# Reading an antibody interface on a bacterial YlxR domain

The target is a bacterial YlxR domain-containing protein, and the binder is an antibody Fv made of a VH and a VL chain. The chosen site poses a mixed chemical problem. A helix offers acidic and amide side chains beside a tyrosine, neighbouring strands offer greasy valine and isoleucine, and the loops add lysine and arginine. A good binder has to bury the oily patches without stranding the polar and charged groups between them. Every structure here is a computer model, and every verdict on binding is a prediction drawn from such a model, not a measurement.

Target sequence: MAEVTNKSRPRHVPQRTCVACRRTTVKRDLVRIVRTPEGTVEIDASGKKSGRGAYLCRAQQCWQSALKKERLDYALKTKLTPAEKEALLQYAHSLPAQSEEG

Starting Fv, VH then VL: VH: QVQLVQSGAEVKKPGSSVKVSCKASGGNFNEYFISWVRQAPGQGLEWMGRILVPFDIINYAQKFQGRVTITADKSTSTAYMELSSLRSEDTAVYYCARSNIFTVKFSNGLDYWGQGTLVTVSS VL: DIQMTQSPSSVSASVGDRVTITCRASQGISSYLAWYQQTPGKAPKLLIYAASNLQSGVPSRFSGSGSGTDFTLTISSLQPEDFATYYCQQSYGSLWTFGPGTKVDIK

Predicted starting complex, target first:
């Protein structure tokens, strides 16, 4: 009997931490917000946009908390404008009120 | 250049279902909201619901909750709308329309529309 | 759901006239308001997004204004091709709605 030395596991699945609730999970279960090199703040659906990124759960409560407590500002090393905050909250309205597991 | 091409006209009997397709090309389908909007003869536009394609998050107008199913297939860049339990008042042109997640800061305008699919419900 | 109303329901005007159409939301929607033009037999066309921004390819005679609950679409000098029905649509939050439309007839 050969010992199973190959711990067959899927390709590496990157993990990231939500800046609001601090839960760590697979990157694809989070939404990336990016500050681009031009200084704009955007939603990065592809995960491939250049710039400093921060992650939030796919849950409205995390977005509201992150914006109210300026955690997203800190993570992106910027001061979000009122217009940027409103746009991010509008995007968050498309998300569930809270995550299915939380 | 973004294009949305819908499936052809359909004639259906009351009580049946219809499934309309909307194939996107010329852009990044994984960055869209796809909305479904219908228009009965001589009437205004009626928003039915939408799908946020990258995350499969769907919202339905309350009027259609329970009868409409919106889906997307990323591998074919195609969105679908299925309406069940058809009635004669469901006779309408059904449109798909997109907004880009990053469409012009702070806006979800429906900037590209399909050609429309006439669904006729008659006995 | 956020209800949208439009006024007037229809208007007859001459080429060159200034036409103003208003749209009211049942609650504040900030500037998440779009205007569409629809000619008979065709899909709607986006004219204005975010209350006041002109969509690419739309003539400059079209303009939008307002925020909160009250919004206006203005056609500064009506042209023959502007015979159409105009719809406002709110995109605030997750459940969107169209106004009932305003039909513009050219005399």
């Amino acid at each position: 009997m050969a010992e199973v030395t190959n711990k067959s596991r899927p390709r590496h699945v990157p993990q990231r931490t939500c800046v609001a609730c601090r839960r760590t999970t697979v990157k694809r279960d989070l939404v990336r917000i990016v500050r681009t090199p031009e200084g704009t703040v955007e939603i990065d659906a592809s995960g491939k946009k250049s710039g400093r990124g921060a992650y939030l759960c796919r849950a409205q409560q995390c977005w509201q908390s992150a914006l109210k407590k300026e955690r997203l500002d800190y993570a992106l090393k910027t001061k979000l404008t009122p217009a940027e905050k409103e746009a991010l909250l509008q995007y968050a309205h498309s998300l569930p009120a809270q995550s299915e597991e939380g | 250049q973004v294009q949305l091409v819908q499936s052809g006209a359909e004639v259906k009997k009351p009580g049946s279902s219809v499934k309309v397709s909307c194939k996107a090309s010329g852009g990044n389908f994984n960055e869209y909201f796809i909305s479904w909007v219908r228009q009965a003869p001589g009437q205004g536009l009626e928003w039915m619901g939408r799908i946020l394609v990258p995350f499969d998050i769907i919202n339905y107008a309350q009027k259609f909750q329970g009868r409409v199913t919106i889906t997307a297939d990323k591998s074919t860049s195609t969105a679908y709308m299925e309406l069940s339990s058809l009635r004669s008042e469901d006779t309408a042109v059904y449109y798909c329309a997109r907004s880009n997640i990053f469409t012009v800061k702070f806006s979800n305008g429906l900037d590209y529309w399909g050609q429309g699919t006439l669904v006729t419900v008659s006995s | 759901d956020i209800q949208m109303t439009q006024s007037p329901s229809s208007v007859s005007a001459s080429v060159g006239d200034r036409v103003t159409i208003t749209c009211r939301a049942s609650q504040g929607i900030s500037s998440y308001l779009a205007w569409y033009q629809q000619t008979p037999g065709k899909a709607p066309k986006l004219l204005i997004y975010a209350a006041s921004n002109l969509q690419s390819g739309v003539p400059s005679r079209f303009s939008g204004s307002g925020s909160g609950t009250d919004f206006t679409l203005t056609i500064s000098s009506l042209q023959p091709e502007d015979f159409a029905t105009y719809y406002c649509q709110q995109s605030y939050g997750s459940l969107w709605t169209f106004g009932p439309g305003t039909k513009v007839d050219i005399k």

Residues are numbered sequentially along each chain, not by an antibody scheme. In the starting model, VH covered the target's Tyr91, Ser94 and Leu95 with Phe33, Leu52 and Ile57, while VH Phe55 lay against target Val31 and Arg58. VH Phe102, in CDR-H3, met target Glu42 and Lys49. VL worked along the helix: Ser30 hydrogen-bonded to target Glu86, Tyr32 sat against Glu86 and Gln90, and the backbone of Gly93 hydrogen-bonded to Gln90. This design was the first incumbent, the running best against which each mutant was compared.

## VH p.Phe55Leu

The p.Phe55Leu mutant, changed in CDR-H2, was expected to be a weaker binder, so the incumbent stayed. Phe55 had packed against target Val31 and Arg58. The leucine could not be placed reliably, so its own contacts are unknown. Leucine is smaller and not aromatic, and the loss of that flat ring beside a valine and an arginine may explain the result.

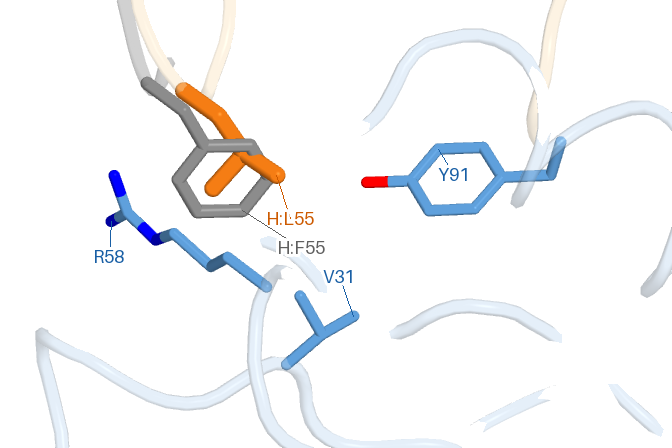
VH p.Phe55Leu beside target Val31, Arg58 and Tyr91, with the old side chain in gray, the new one in orange and the target's residues in blue. These views use one predicted model apiece and draw its polar contacts as dashes; only those that persist from model to model count as bonds in the text.

## VL p.Ser94Asp

The substitution p.Ser94Asp in CDR-L3 was predicted to diminish binding, and it was not kept. Ser94 had only grazed target His93 and Ser94, so little contact was at stake. The model of the mutant was too uncertain to show what the aspartate did. One possible reason is its new negative charge, on a side of the interface where the target already presents Glu86.

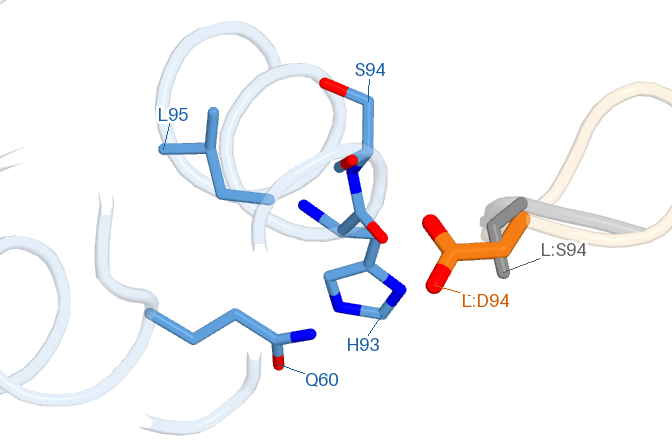
VL p.Ser94Asp, laid onto the earlier design's pose, near target Gln60, His93, Ser94 and Leu95.

## VH p.Phe33Gln

With p.Phe33Gln in CDR-H1, the mutant was expected to be a weaker binder, and the incumbent was unchanged. Phe33 had rested on target Ser94. No dependable position emerged for the glutamine. It exchanges an aromatic, water-avoiding side chain for a polar one, which probably gives up burial at this edge of the site.

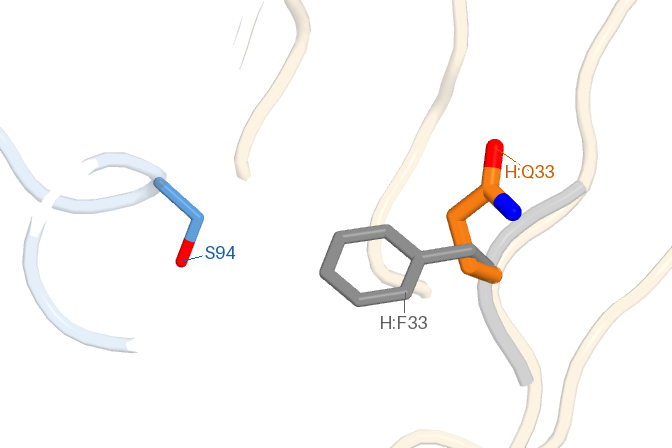
VH p.Phe33Gln, laid onto the earlier design's pose, at target Ser94.

## VL p.Tyr32Trp

The p.Tyr32Trp mutant, altered in CDR-L1, was expected to be a stronger binder and became the new incumbent. Tyr32 had packed against target Glu86 and Gln90; Trp32 kept both and added Ala87. Elsewhere, VH Phe102 lost its contact with target Lys49. The likely gain is the larger aromatic surface, which covers more of the helix.

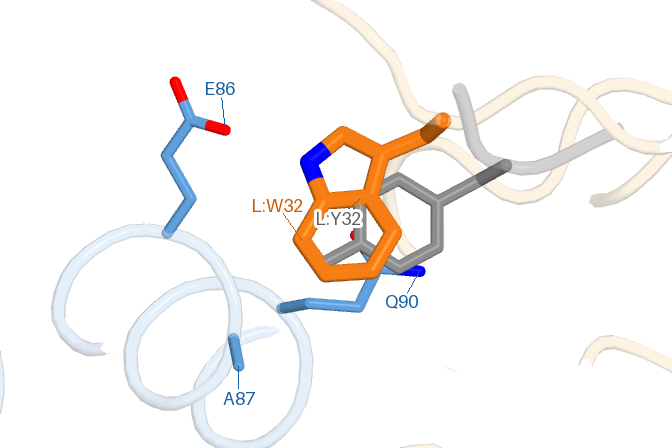
VL p.Tyr32Trp against target Glu86, Ala87 and Gln90.

## VH p.Phe33Trp

Substitution p.Phe33Trp, back in CDR-H1, was predicted to diminish binding, so the incumbent carrying VL Trp32 remained. The phenylalanine had packed on target Ser94, and the tryptophan's placement could not be trusted. Tryptophan is aromatic too, so lost aromaticity cannot be the explanation here; its extra bulk may simply fit poorly.

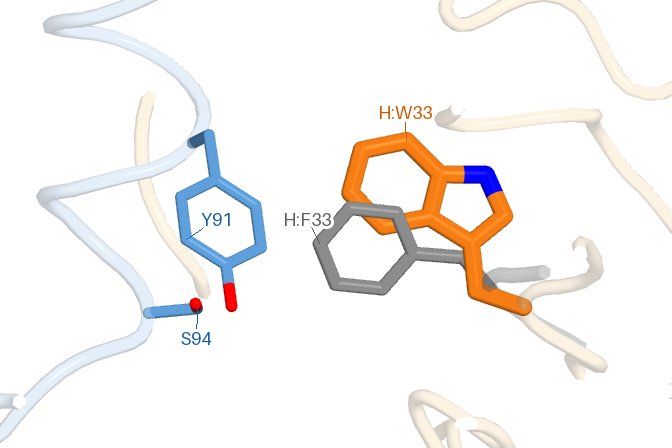
VH p.Phe33Trp near target Tyr91 and Ser94.

## VH p.Asn100Pro

The p.Asn100Pro mutant, in CDR-H3, was predicted to bind about as well as the incumbent, and it was not adopted. Neither asparagine nor proline made a lasting contact with the target. Around them, VH Phe33 gained target Tyr91 while VH Phe102 lost Ile43. With no direct role for residue 100, a near-neutral result is unsurprising.

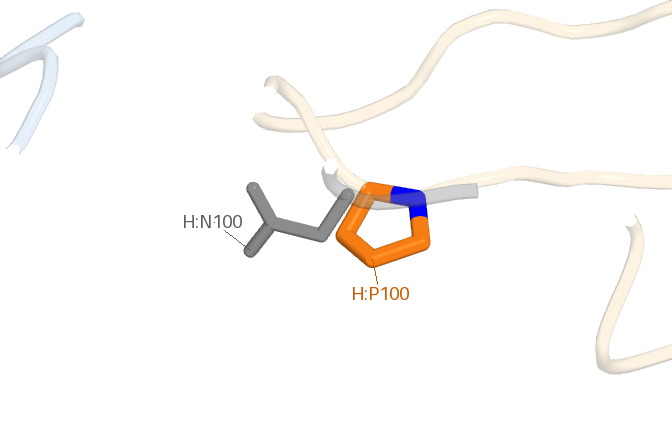
VH p.Asn100Pro, with no target residue close enough to be drawn.

## VL p.Gly93His

For p.Gly93His in CDR-L3, the mutant was expected to be a weaker binder, and the incumbent held. Gly93 had used its backbone to hydrogen-bond to target Gln90. The histidine's pose was too doubtful to say whether that bond survived. Glycine has no side chain, so the added ring may have crowded a close approach.

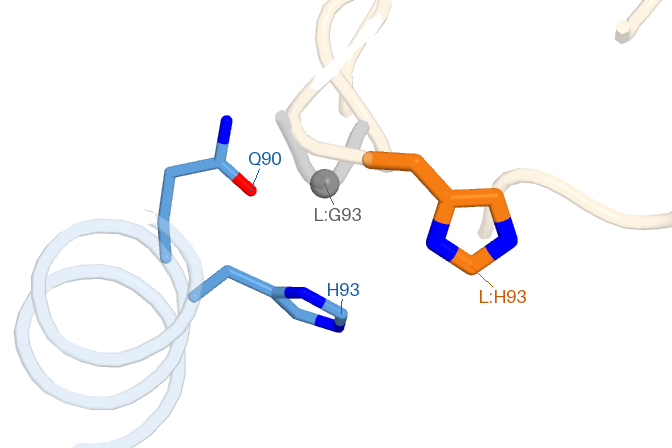
VL p.Gly93His, laid onto the earlier design's pose, near target Gln90 and His93.

## VH p.Phe102Tyr

The substitution p.Phe102Tyr in CDR-H3 was predicted to diminish binding and was set aside. In the incumbent, Phe102 packed on target Ile43. The model gave no reliable view of the tyrosine. The change adds one hydroxyl to a ring of similar size, and that polar group may have been poorly accommodated beside the oily isoleucine.

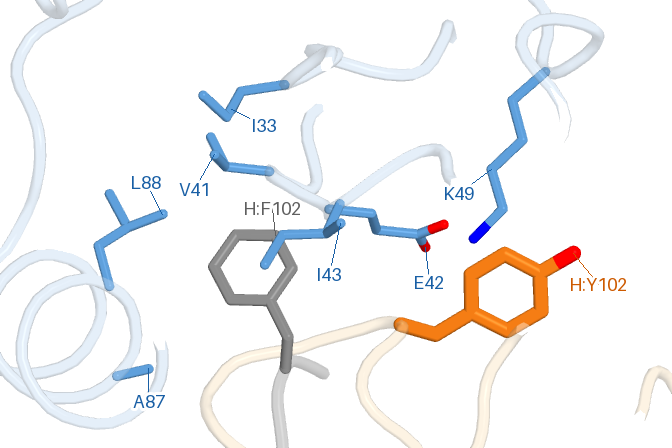
VH p.Phe102Tyr, laid onto the earlier design's pose, among target Ile33, Val41, Glu42, Ile43, Lys49, Ala87 and Leu88.

## VH p.Val104Leu

The p.Val104Leu mutant, also in CDR-H3, was predicted to leave binding essentially unchanged, so the incumbent was retained. Val104 had packed on target Val41 and Glu84, whereas Leu104 only skimmed them. VH Phe106 meanwhile picked up target Glu86. Both side chains are aliphatic and close in size, which fits a small effect.

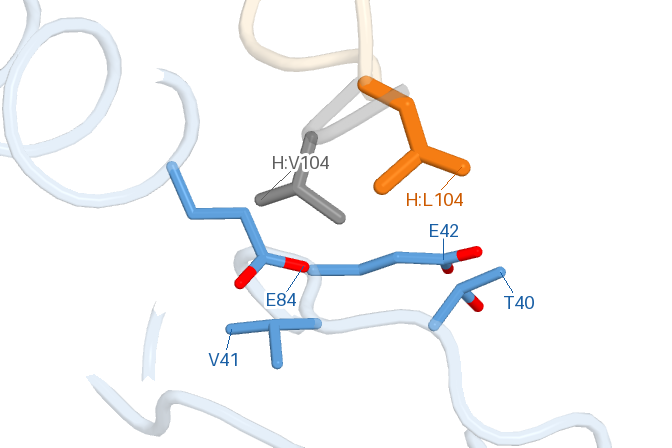
VH p.Val104Leu near target Thr40, Val41, Glu42 and Glu84.

## VL p.Ser91Ala

Little change in binding was predicted for p.Ser91Ala in CDR-L3, and the incumbent stayed in place. Serine and alanine alike made only marginal contact with target Gln90, though VH Val104 lost its contact with Glu84. Removing a hydroxyl that had no evident partner would be expected to cost little.

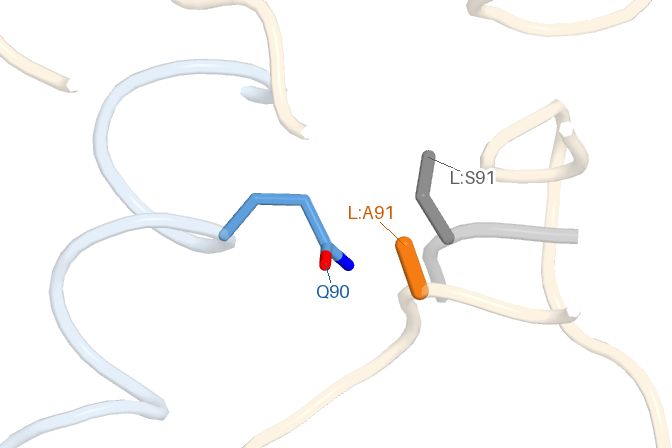
VL p.Ser91Ala beside target Gln90.

## VH p.Ile101Leu

The mutant p.Ile101Leu, in CDR-H3, was expected to bind about equally well, and it was not carried forward. Ile101 had no steady contact in the incumbent; Leu101 packed on target Tyr91. VL Trp32 also gained a hydrogen bond to Gln90. Against that, VH Phe102 lost Ile43 and the backbone of VL Gly93 lost its hydrogen bond to Gln90. These gains and losses may roughly cancel.

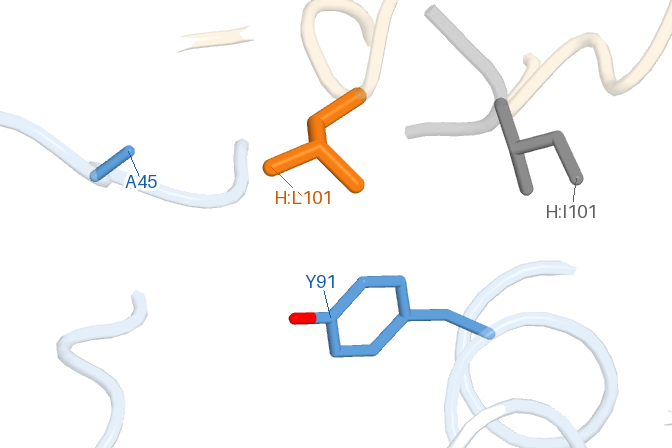
VH p.Ile101Leu near target Ala45 and Tyr91, with the old binder laid onto the new pose.

## VL p.Trp32Phe

Substitution p.Trp32Phe in CDR-L1 was predicted to diminish binding, leaving Trp32 in the incumbent. The tryptophan had packed on target Glu86, Ala87 and Gln90, while the phenylalanine could not be positioned with confidence. Phenylalanine is aromatic but smaller, so the result is consistent with a need for broad coverage of the helix.

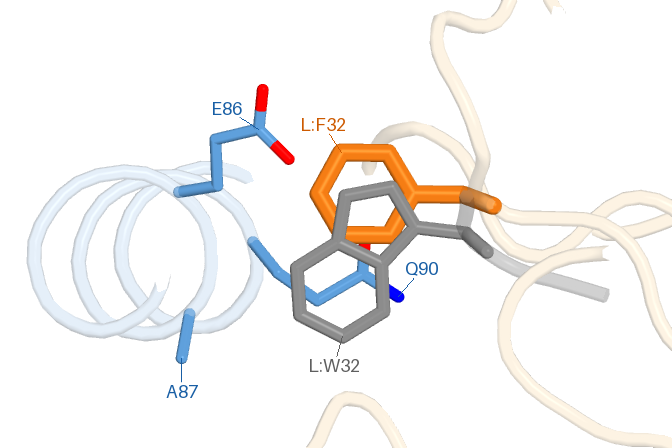
VL p.Trp32Phe against target Glu86, Ala87 and Gln90.

## VH p.Phe102Asn

The p.Phe102Asn mutant, in CDR-H3, was expected to be a far stronger binder and became the incumbent, keeping VL Trp32. Phe102 had packed on target Ile43. Asn102 packed on both Glu42 and Ile43, and its side chain hydrogen-bonded to the backbone of Ile43. Nearby, the side chain of VH Thr103 hydrogen-bonded to the backbone of target Ala87 and packed on that residue, and VH Phe33 gained Tyr91; VH Val104 lost Glu84. A compact side chain able to hydrogen-bond seems to suit this strand better than a bulky ring.

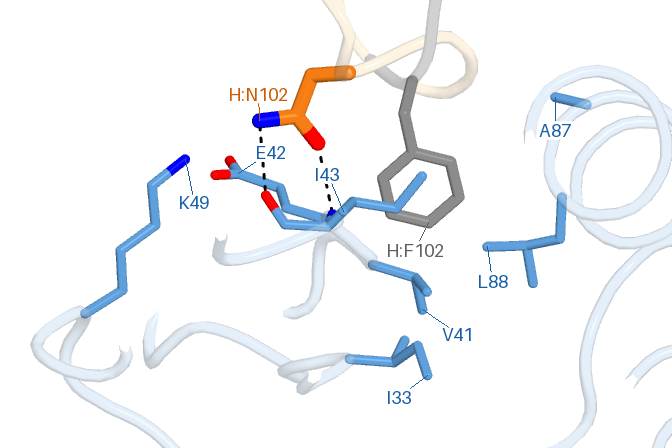
VH p.Phe102Asn among target Ile33, Val41, Glu42, Ile43, Lys49, Ala87 and Leu88.

## VH p.Leu52Phe

With p.Leu52Phe in CDR-H2, the mutant was expected to be a far weaker binder, and the incumbent was untouched. Both leucine and phenylalanine packed on target Tyr91, so the damage appeared elsewhere: VH Phe33 lost Tyr91, and VH Asn102 lost its packing and hydrogen bond at Ile43. The larger ring may have displaced its neighbours.

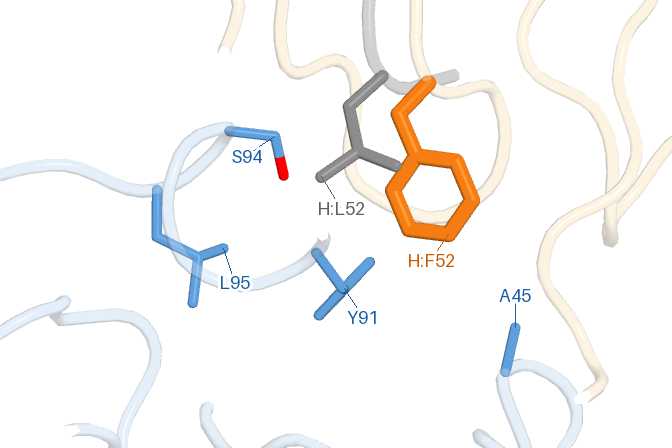
VH p.Leu52Phe near target Ala45, Tyr91, Ser94 and Leu95.

## VL p.Gly93Pro

The substitution p.Gly93Pro in CDR-L3 was predicted to diminish binding and was not kept. The backbone hydrogen bond from Gly93 to target Gln90 disappeared, and Pro93 merely brushed His93. VL Tyr92 lost Gln90, VL Trp32 traded Ala87 for His93, and VH Thr103 lost Tyr91. VH Asn108 gained a hydrogen bond to Gln90 and VH Val104 regained Glu84, evidently without full compensation. The added bulk of proline may have disturbed this close contact.

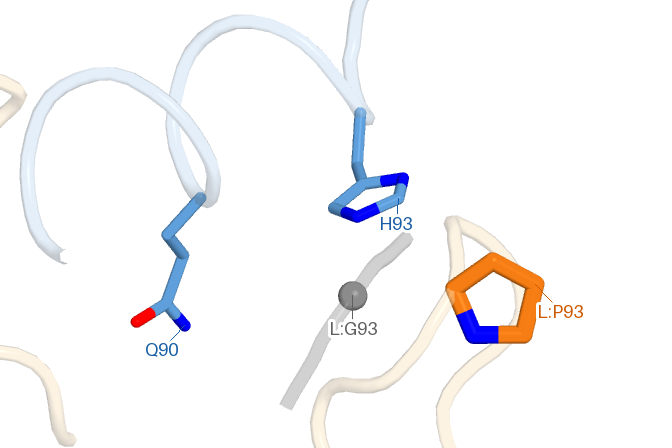
VL p.Gly93Pro near target Gln90 and His93.

## VL p.Gly93Ser

The p.Gly93Ser mutant, again in CDR-L3, was expected to be a weaker binder, so the incumbent stood. The backbone hydrogen bond to target Gln90 was lost once more, and Ser93 made only slight contact with His93. VH Thr103 also lost its contacts with Ala87 and Tyr91. New contacts from VH Val104 to Glu84, VH Asn108 to Gln90 and VL Trp32 to Leu89 did not make up the difference. Even a small side chain seems poorly tolerated here.

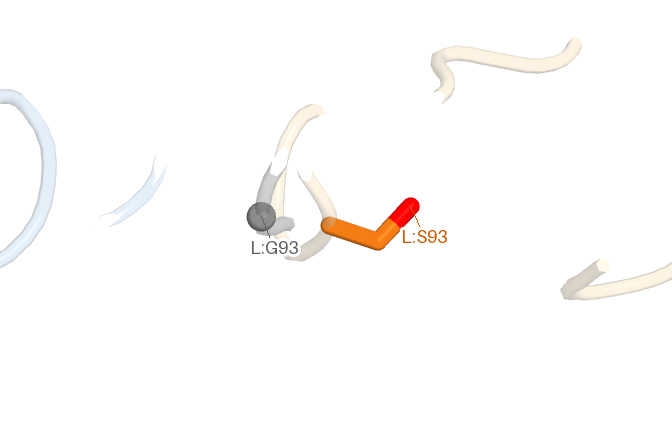
VL p.Gly93Ser, with the old binder laid onto the new pose and no target residue close enough to be drawn.

## The resulting design

The overall best was the incumbent carrying VL p.Tyr32Trp and VH p.Phe102Asn, predicted to bind far more strongly than the starting Fv.

Final Fv, VH then VL: VH: QVQLVQSGAEVKKPGSSVKVSCKASGGNFNEYFISWVRQAPGQGLEWMGRILVPFDIINYAQKFQGRVTITADKSTSTAYMELSSLRSEDTAVYYCARSNINTVKFSNGLDYWGQGTLVTVSS VL: DIQMTQSPSSVSASVGDRVTITCRASQGISSWLAWYQQTPGKAPKLLIYAASNLQSGVPSRFSGSGSGTDFTLTISSLQPEDFATYYCQQSYGSLWTFGPGTKVDIK

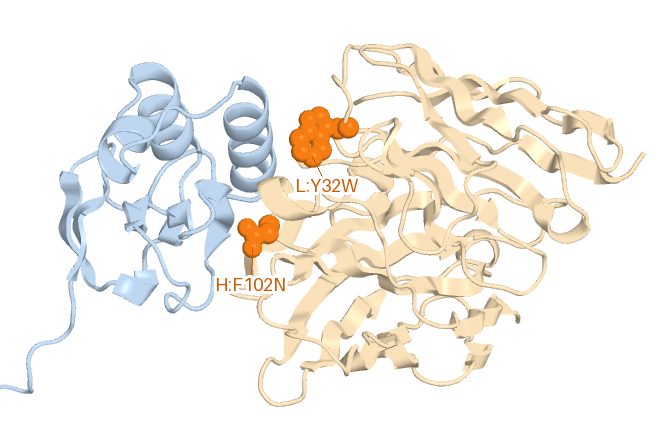
The whole final complex, with the target in pale blue, the binder in pale orange and the changed side chains, VL Trp32 and VH Asn102, as orange spheres.

## What this target wants from a binder

The predictions favored a large aromatic residue at VL 32, where tryptophan covered the helix at target Glu86, Ala87 and Gln90 and outranked both tyrosine and phenylalanine. At VH 102 they favored a compact side chain that can hydrogen-bond to the backbone of target Ile43. Asparagine did so, whereas phenylalanine and tyrosine ranked lower, so adding a polar group to a large ring was not enough.

Glycine was favored at VL 93, since histidine, proline and serine were all predicted to weaken binding. Phenylalanine was preferred at VH 33 over both a polar glutamine and a bulkier tryptophan, and at VH 55 over leucine. Leucine at VH 52 was worth protecting from a larger ring. At VL 94, the one acidic replacement tried was unfavorable.

VH 100, 101 and 104 and VL 91 tolerated the single changes tested, so they looked less decisive. The broad lesson, still awaiting experiment, is to match size closely, keep the oily contacts around target Tyr91, and place polar groups where the target's backbone can answer them.